Reshaping a nanobody against a DUF2750 protein

The starting design is a nanobody modelled with all three CDR loops against its target, a DUF2750 domain-containing protein from Flavobacteriales. Every structure and binding outcome here is a computer prediction, and none is measured.

Target sequence: MKVVNRGYIYVEPKQAFCDWAKQHDPEFDFDESDDLEGNLYLIEEDFFEYEPLIESHFKKIMKNECLAVVDSDDDYPKPTLELFLEWFTVRIGSSVFDTQKTDLESDKL

Starting nanobody: DVQLQASGGGSVQAGGSLRLSCVASQNIYKFEQMGWYRQVPGSQRERVALIIRNVQFLAGSVEGRFTISRDNAKNSIYLQMNNLKPEDSAVYYCRAKRFSLYWGQGTQVTVSS

Residues are numbered sequentially along each chain, without an antibody numbering scheme. The binder's CDR1 lies against the target's Glu27 and the stretch from Leu67 to Asp71. CDR2 reaches the target's Asn64 and C-terminal tail, while CDR3 sits among its Phe17, Asp25, Phe28, Phe30 and Glu37.

The R53M mutant is predicted to bind about as well as the starting design. In CDR2, Arg53 hydrogen-bonds to the target's Asn64 and rests against its Leu109. Methionine keeps only the Leu109 contact, which suggests that the hydrogen bond adds little.

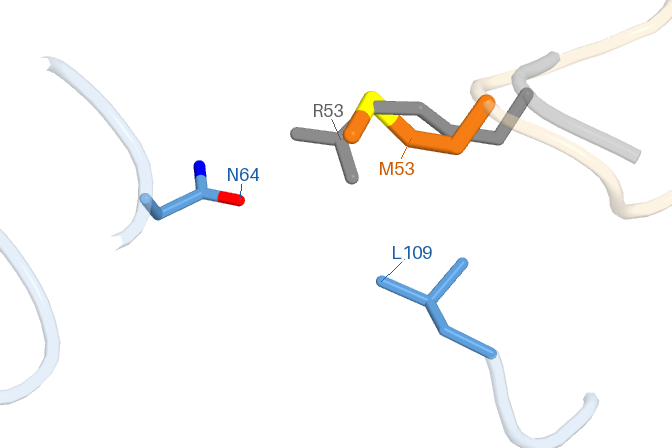
R53M beside the target's Asn64 and Leu109, with the old side chain gray, the new one orange and target residues blue. In every panel, a dashed line is a polar contact in that particular model; the discussion ignores those that don't recur across predictions.

Once K30M is made, the binder is expected to grip more loosely. Lys30 in CDR1 forms a salt bridge with the target's Asp71, hydrogen-bonds to the backbone of Leu67 and Val70, and touches Val69. The mutant has no reliable pose, probably because methionine offers similar length without the charged, hydrogen-bonding tip.

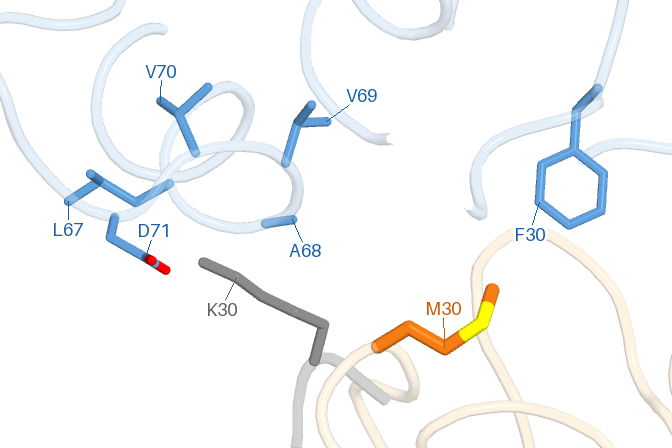
K30M laid onto the earlier pose, near the target's Leu67, Val69, Val70 and Asp71.

For R53W/F99L, the predicted call is worse. Phe99 in CDR3 nestles against the target's Phe17, Phe28 and Phe30, and its backbone hydrogen-bonds to that of Glu37. The model cannot place the mutant with confidence. Leucine may fill this aromatic pocket poorly, but the bulky tryptophan at 53 could also be responsible.

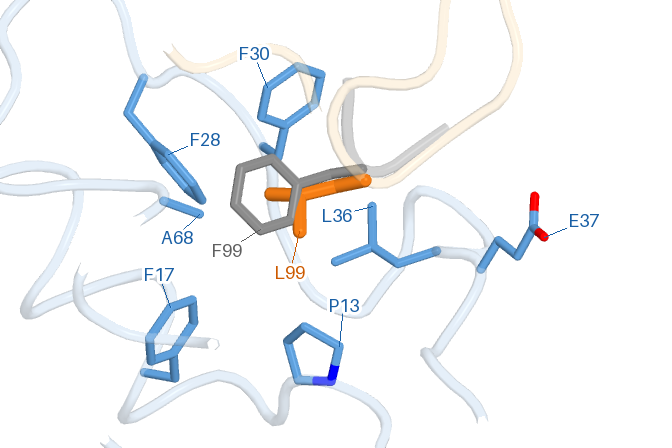
F99L among the target's Phe17, Phe28 and Phe30.

The F99G mutant should, by prediction, bind less avidly than the running best, still the starting design. Its placement is uncertain. Glycine removes the ring and makes the loop more flexible, so the backbone hydrogen bond alone seems unable to anchor this position.

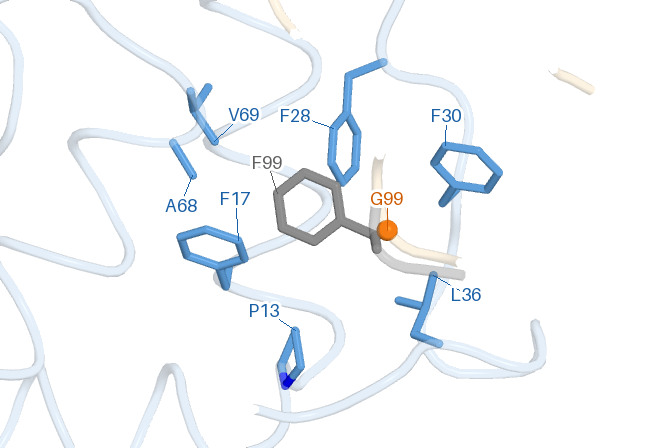
F99G with the target's Phe17, Phe28 and Phe30.

With F99Y, the modelled grip tightens, and the change is carried forward. Tyrosine retains the contacts with the target's Phe28 and Phe30 and the backbone bond to Glu37, while trading Phe17 for Pro13 and Leu36. Its hydroxyl has no evident partner, so the gain plausibly comes from a better-seated ring.

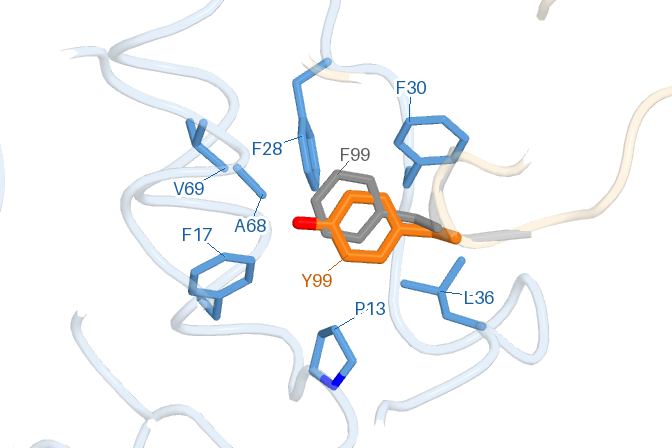
F99Y among the target's Pro13, Phe17, Phe28, Phe30 and Leu36.

For L58H/R98F, the prediction is far worse. Leu58 in CDR2 has no lasting hold on the target. Arg98 in CDR3, however, pairs with the target's Asp25, lies against Phe30 and hydrogen-bonds to the backbone of Ala68. No convincing pose remains, and losing arginine's polar contacts is the likelier cause, although the changes are not separated.

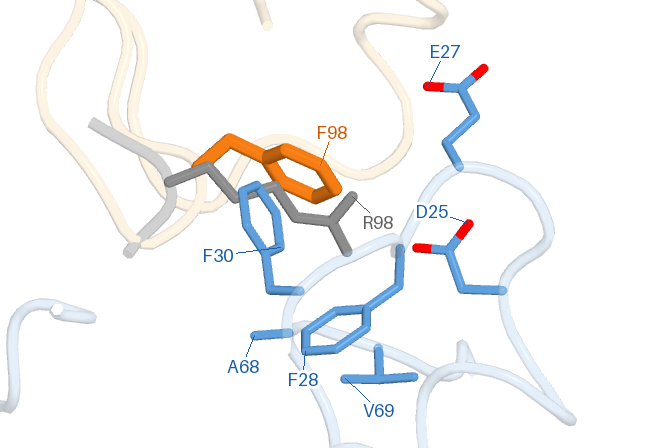
R98F near the target's Asp25, Phe30 and Ala68.

The L101P mutant is expected to bind less avidly than the running best. Leu101 in CDR3 only grazes the target's Glu37, and proline loses even that, while the binder's Lys30 trades packing on Val70 for a hydrogen bond to the Val69 backbone. These small shifts hardly explain the result; proline's rigid backbone may distort the loop.

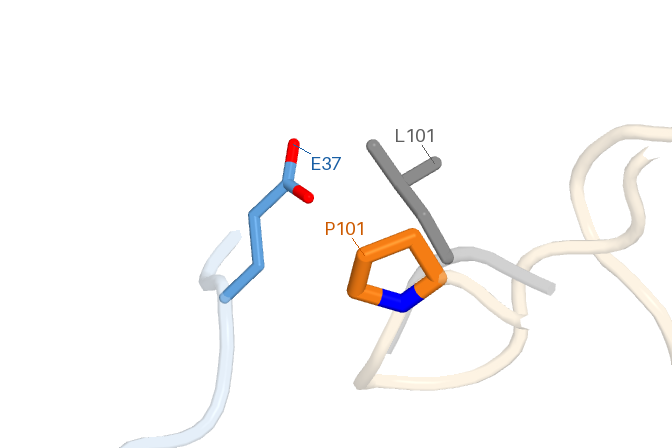
L101P beside the target's Glu37.

Once V55L/R98L is made, the computed grip is looser and the pose is in doubt. Val55 in CDR2 had rested against the target's Asp107 and Leu109. Leucine at 98 can neither pair with the target's Asp25 nor donate a side-chain hydrogen bond to Ala68, a plausible cause, though the larger residue at 55 may contribute.

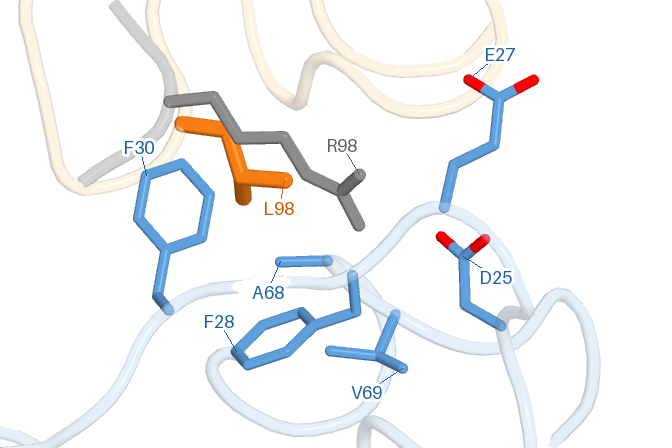
R98L near the target's Asp25, Phe30 and Ala68.

For Y99E, the predicted call is far worse. Tyrosine's packing against the target's Pro13, Phe28, Phe30 and Leu36 gives way to an unsettled pose. A carboxylate is presumably costly to bury in this nonpolar pocket, particularly with the target's Glu37 nearby.

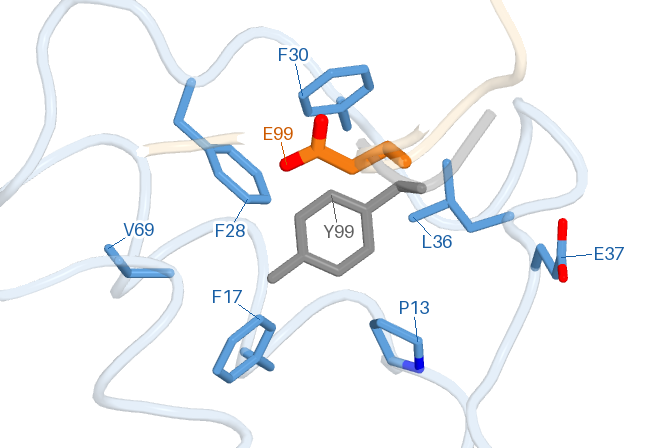
Y99E laid onto the earlier pose, among the target's Pro13, Phe28, Phe30, Leu36 and Glu37.

The Y29W/R98D mutant is predicted to bind far less avidly than the running best. Tyr29 in CDR1 had leaned on the target's Asp71, and the mutant finds no dependable placement. Aspartate at 98 turns an attraction to the target's Asp25 into a likely repulsion, although the tryptophan's share of the loss is unknown.

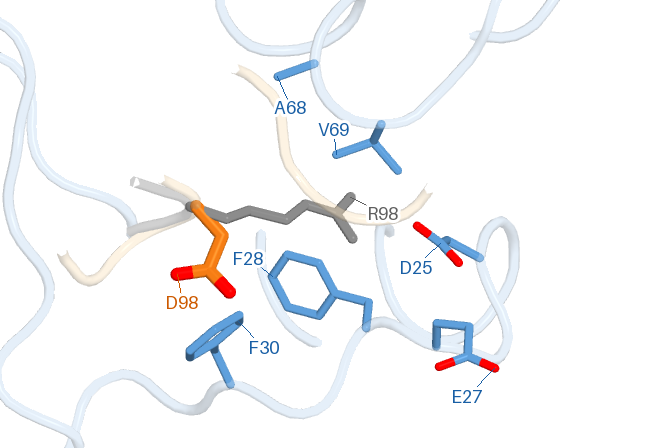
R98D near the target's Asp25, Glu27 and Phe30.

With Y99R, the binder is expected to grip much more loosely, and its pose is unresolved. A positive charge might seem suited to so acidic a target, but this side chain's immediate neighbours are nonpolar. Since glycine and both charges fare poorly at 99, the pocket appears to want an uncharged ring.

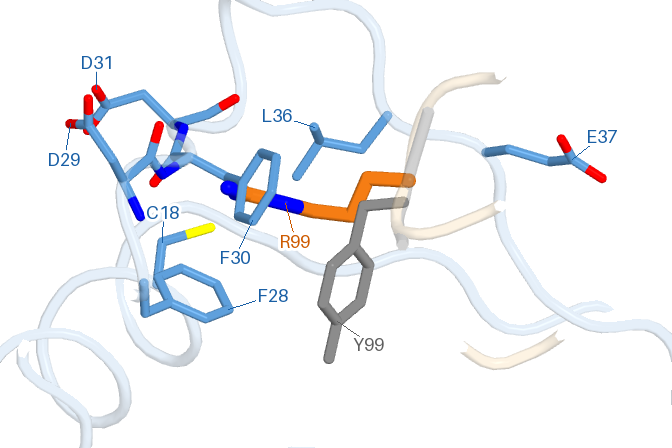
Y99R laid onto the earlier pose, near the target's Phe28, Phe30, Leu36 and Glu37.

For K97R/S100K, the prediction is better, and both CDR3 changes join F99Y in the running best. Arg97 preserves lysine's salt bridge with the target's Glu37 and hydrogen bond to Asn39, and its broader head also bonds to the backbone of Glu37 and Gly38. Ser100 only brushed the target's Leu36, whereas Lys100 reaches the acidic Asp34. Either change could supply the gain, which comes despite the binder's Lys30 easing away from Val69 and Val70.

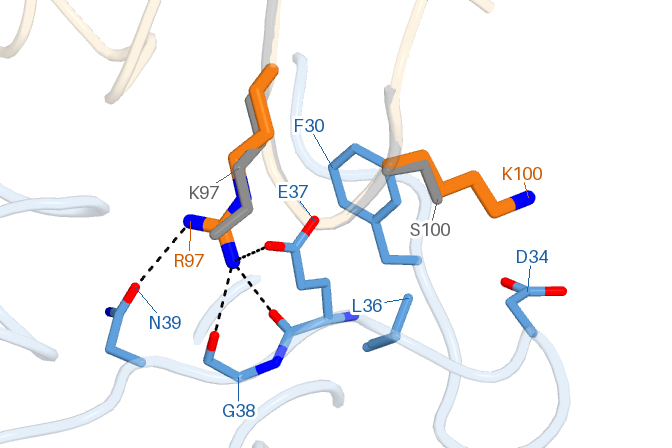
K97R/S100K with the target's Asp34, Glu37, Gly38 and Asn39.

The F57D/Y102V mutant is predicted to bind much as the running best does, and is not kept. Phe57 in CDR2 had lain against the target's Glu105, and Tyr102 in CDR3 had skimmed its Phe30. Neither replacement stays in contact, so both rings seem dispensable here.

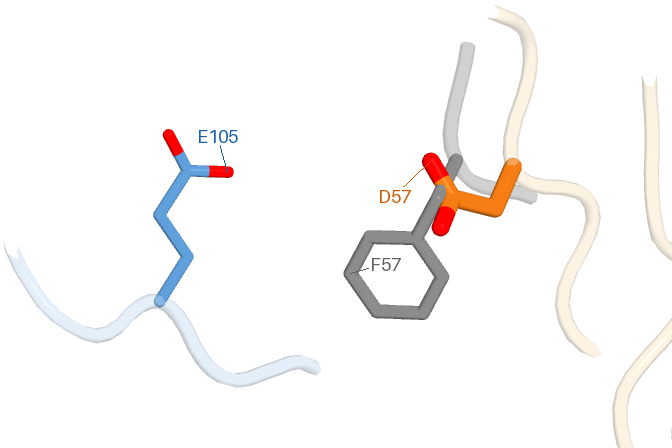
F57D beside the target's Glu105.

Once N27D is made, the modelled grip is about the same, and Asn27 stays. This CDR1 residue had only a glancing contact with the target's Glu27. Aspartate packs against it and gains a hydrogen bond involving backbone, but also brings like charges together, and these effects may cancel.

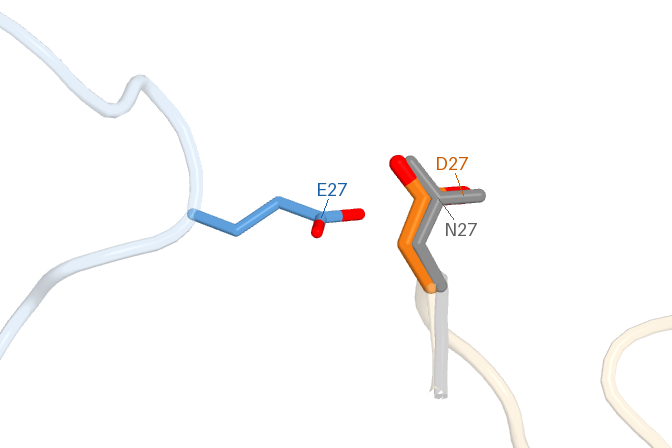
N27D beside the target's Glu27.

For R53G, the predicted call is no real difference, and Arg53 remains. Glycine gives up both the hydrogen bond to the target's Asn64 and the contact with Leu109. Together with R53M, this suggests that a side chain can touch the target without contributing much.

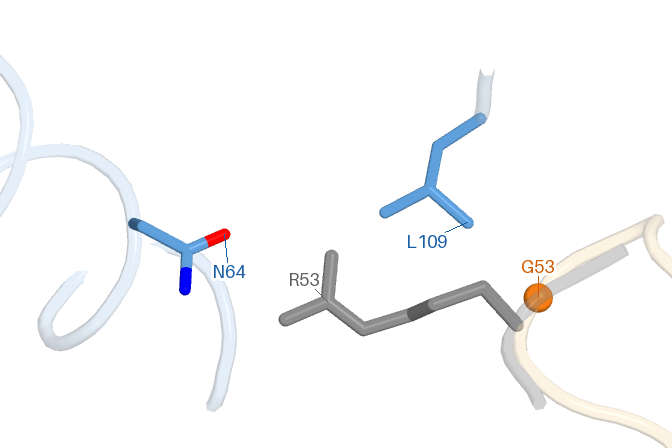
R53G with the target's Asn64 and Leu109.

The V55I mutant is expected to match the running best, and is set aside. Isoleucine meets the target's Asp107 and Leu109 just as valine does, so its extra carbon seems to find nothing new to fill. Added CDR1 packing on the target's Glu27 and Val69 brings no clear benefit.

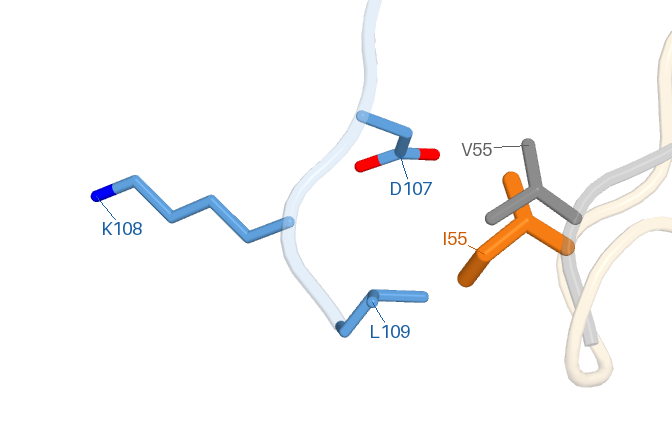
V55I against the target's Asp107, Lys108 and Leu109.

With Q26K, the predicted grip is tighter, and the change is kept. Like glutamine, lysine at this CDR1 position lies against the target's Glu27, but it brings a positive charge to an acidic loop that includes Asp29. The binder's Lys30 also gains packing on Ala68 and Val69 and a hydrogen bond to the Leu67 backbone. Charge attraction and a better-seated CDR1 may both help.

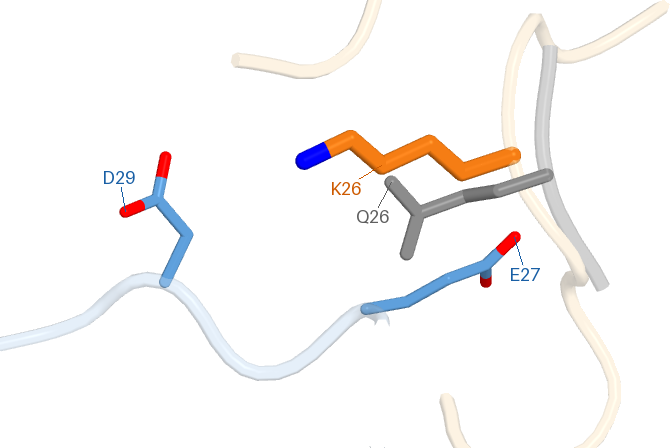
Q26K near the target's Glu27 and Asp29.

For K30R/E32S, the prediction is better, and both changes are kept. Arg30 retains the salt bridge with the target's Asp71 but gives up lysine's backbone bonds and packing. The binder's Phe31 now settles against Asp25 and Ala68, while Lys26 leaves Glu27, Asn27 swaps its hydrogen bond there for packing, and Arg53 leaves Leu109. Neither glutamate nor serine at 32 makes steady contact, though removing a negative charge may help near an acidic surface. The credit cannot be divided between the changes.

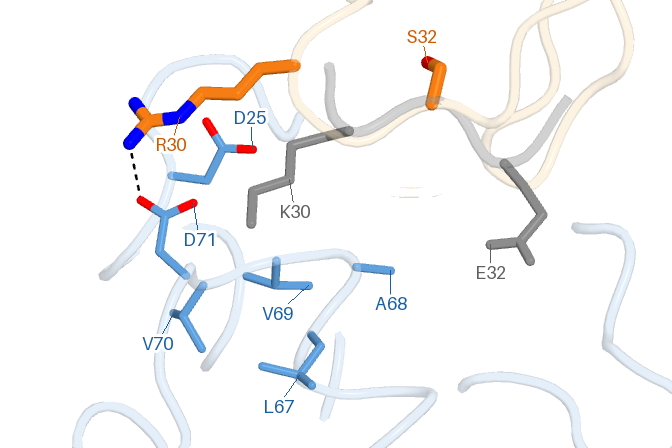
K30R/E32S with the target's Asp25, Ala68, Val69 and Asp71.

This mutant is the best design overall, carrying Q26K/K30R/E32S/K97R/F99Y/S100K. It is predicted to bind far better than the start, with a confidently modelled interface in which Lys26 forms a salt bridge with the target's Asp29.

Final sequence: DVQLQASGGGSVQAGGSLRLSCVASKNIYRFSQMGWYRQVPGSQRERVALIIRNVQFLAGSVEGRFTISRDNAKNSIYLQMNNLKPEDSAVYYCRARRYKLYWGQGTQVTVSS

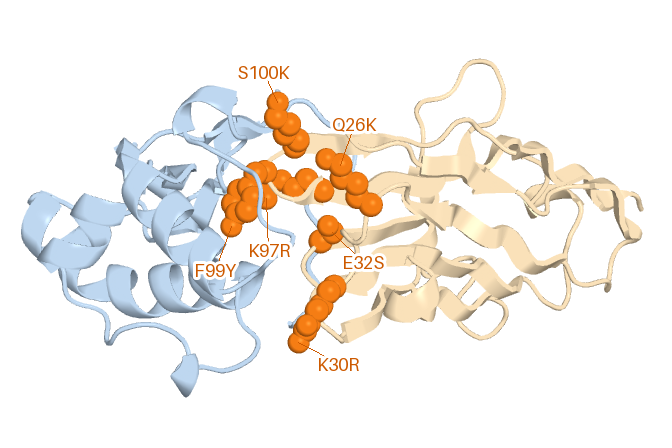
The final complex, with the target pale blue, the binder pale orange and side chains that differ from the start as orange spheres.

Against this target, the predictions favor an aromatic anchor surrounded by positive charge. Binder position 99 does best with tyrosine, seated among the target's Pro13, Phe28, Phe30 and Leu36. Around it, the favored set is Arg97 at Glu37 and Asn39, Arg98 at Asp25 and the Ala68 backbone, and Lys100 at Asp34, although each was tested only alongside another change. In CDR1, the predictions favor lysine at 26 near the target's Glu27 and Asp29, and a basic residue at 30 facing Asp71, best as arginine together with Ser32 and with Phe31 packed alongside. Positions 27, 53, 55, 57 and 102 appear more forgiving. The changes to avoid are glycine or a charged residue at 99, proline at 101, loss of the positive charge at 30 and, probably, replacement of Arg98.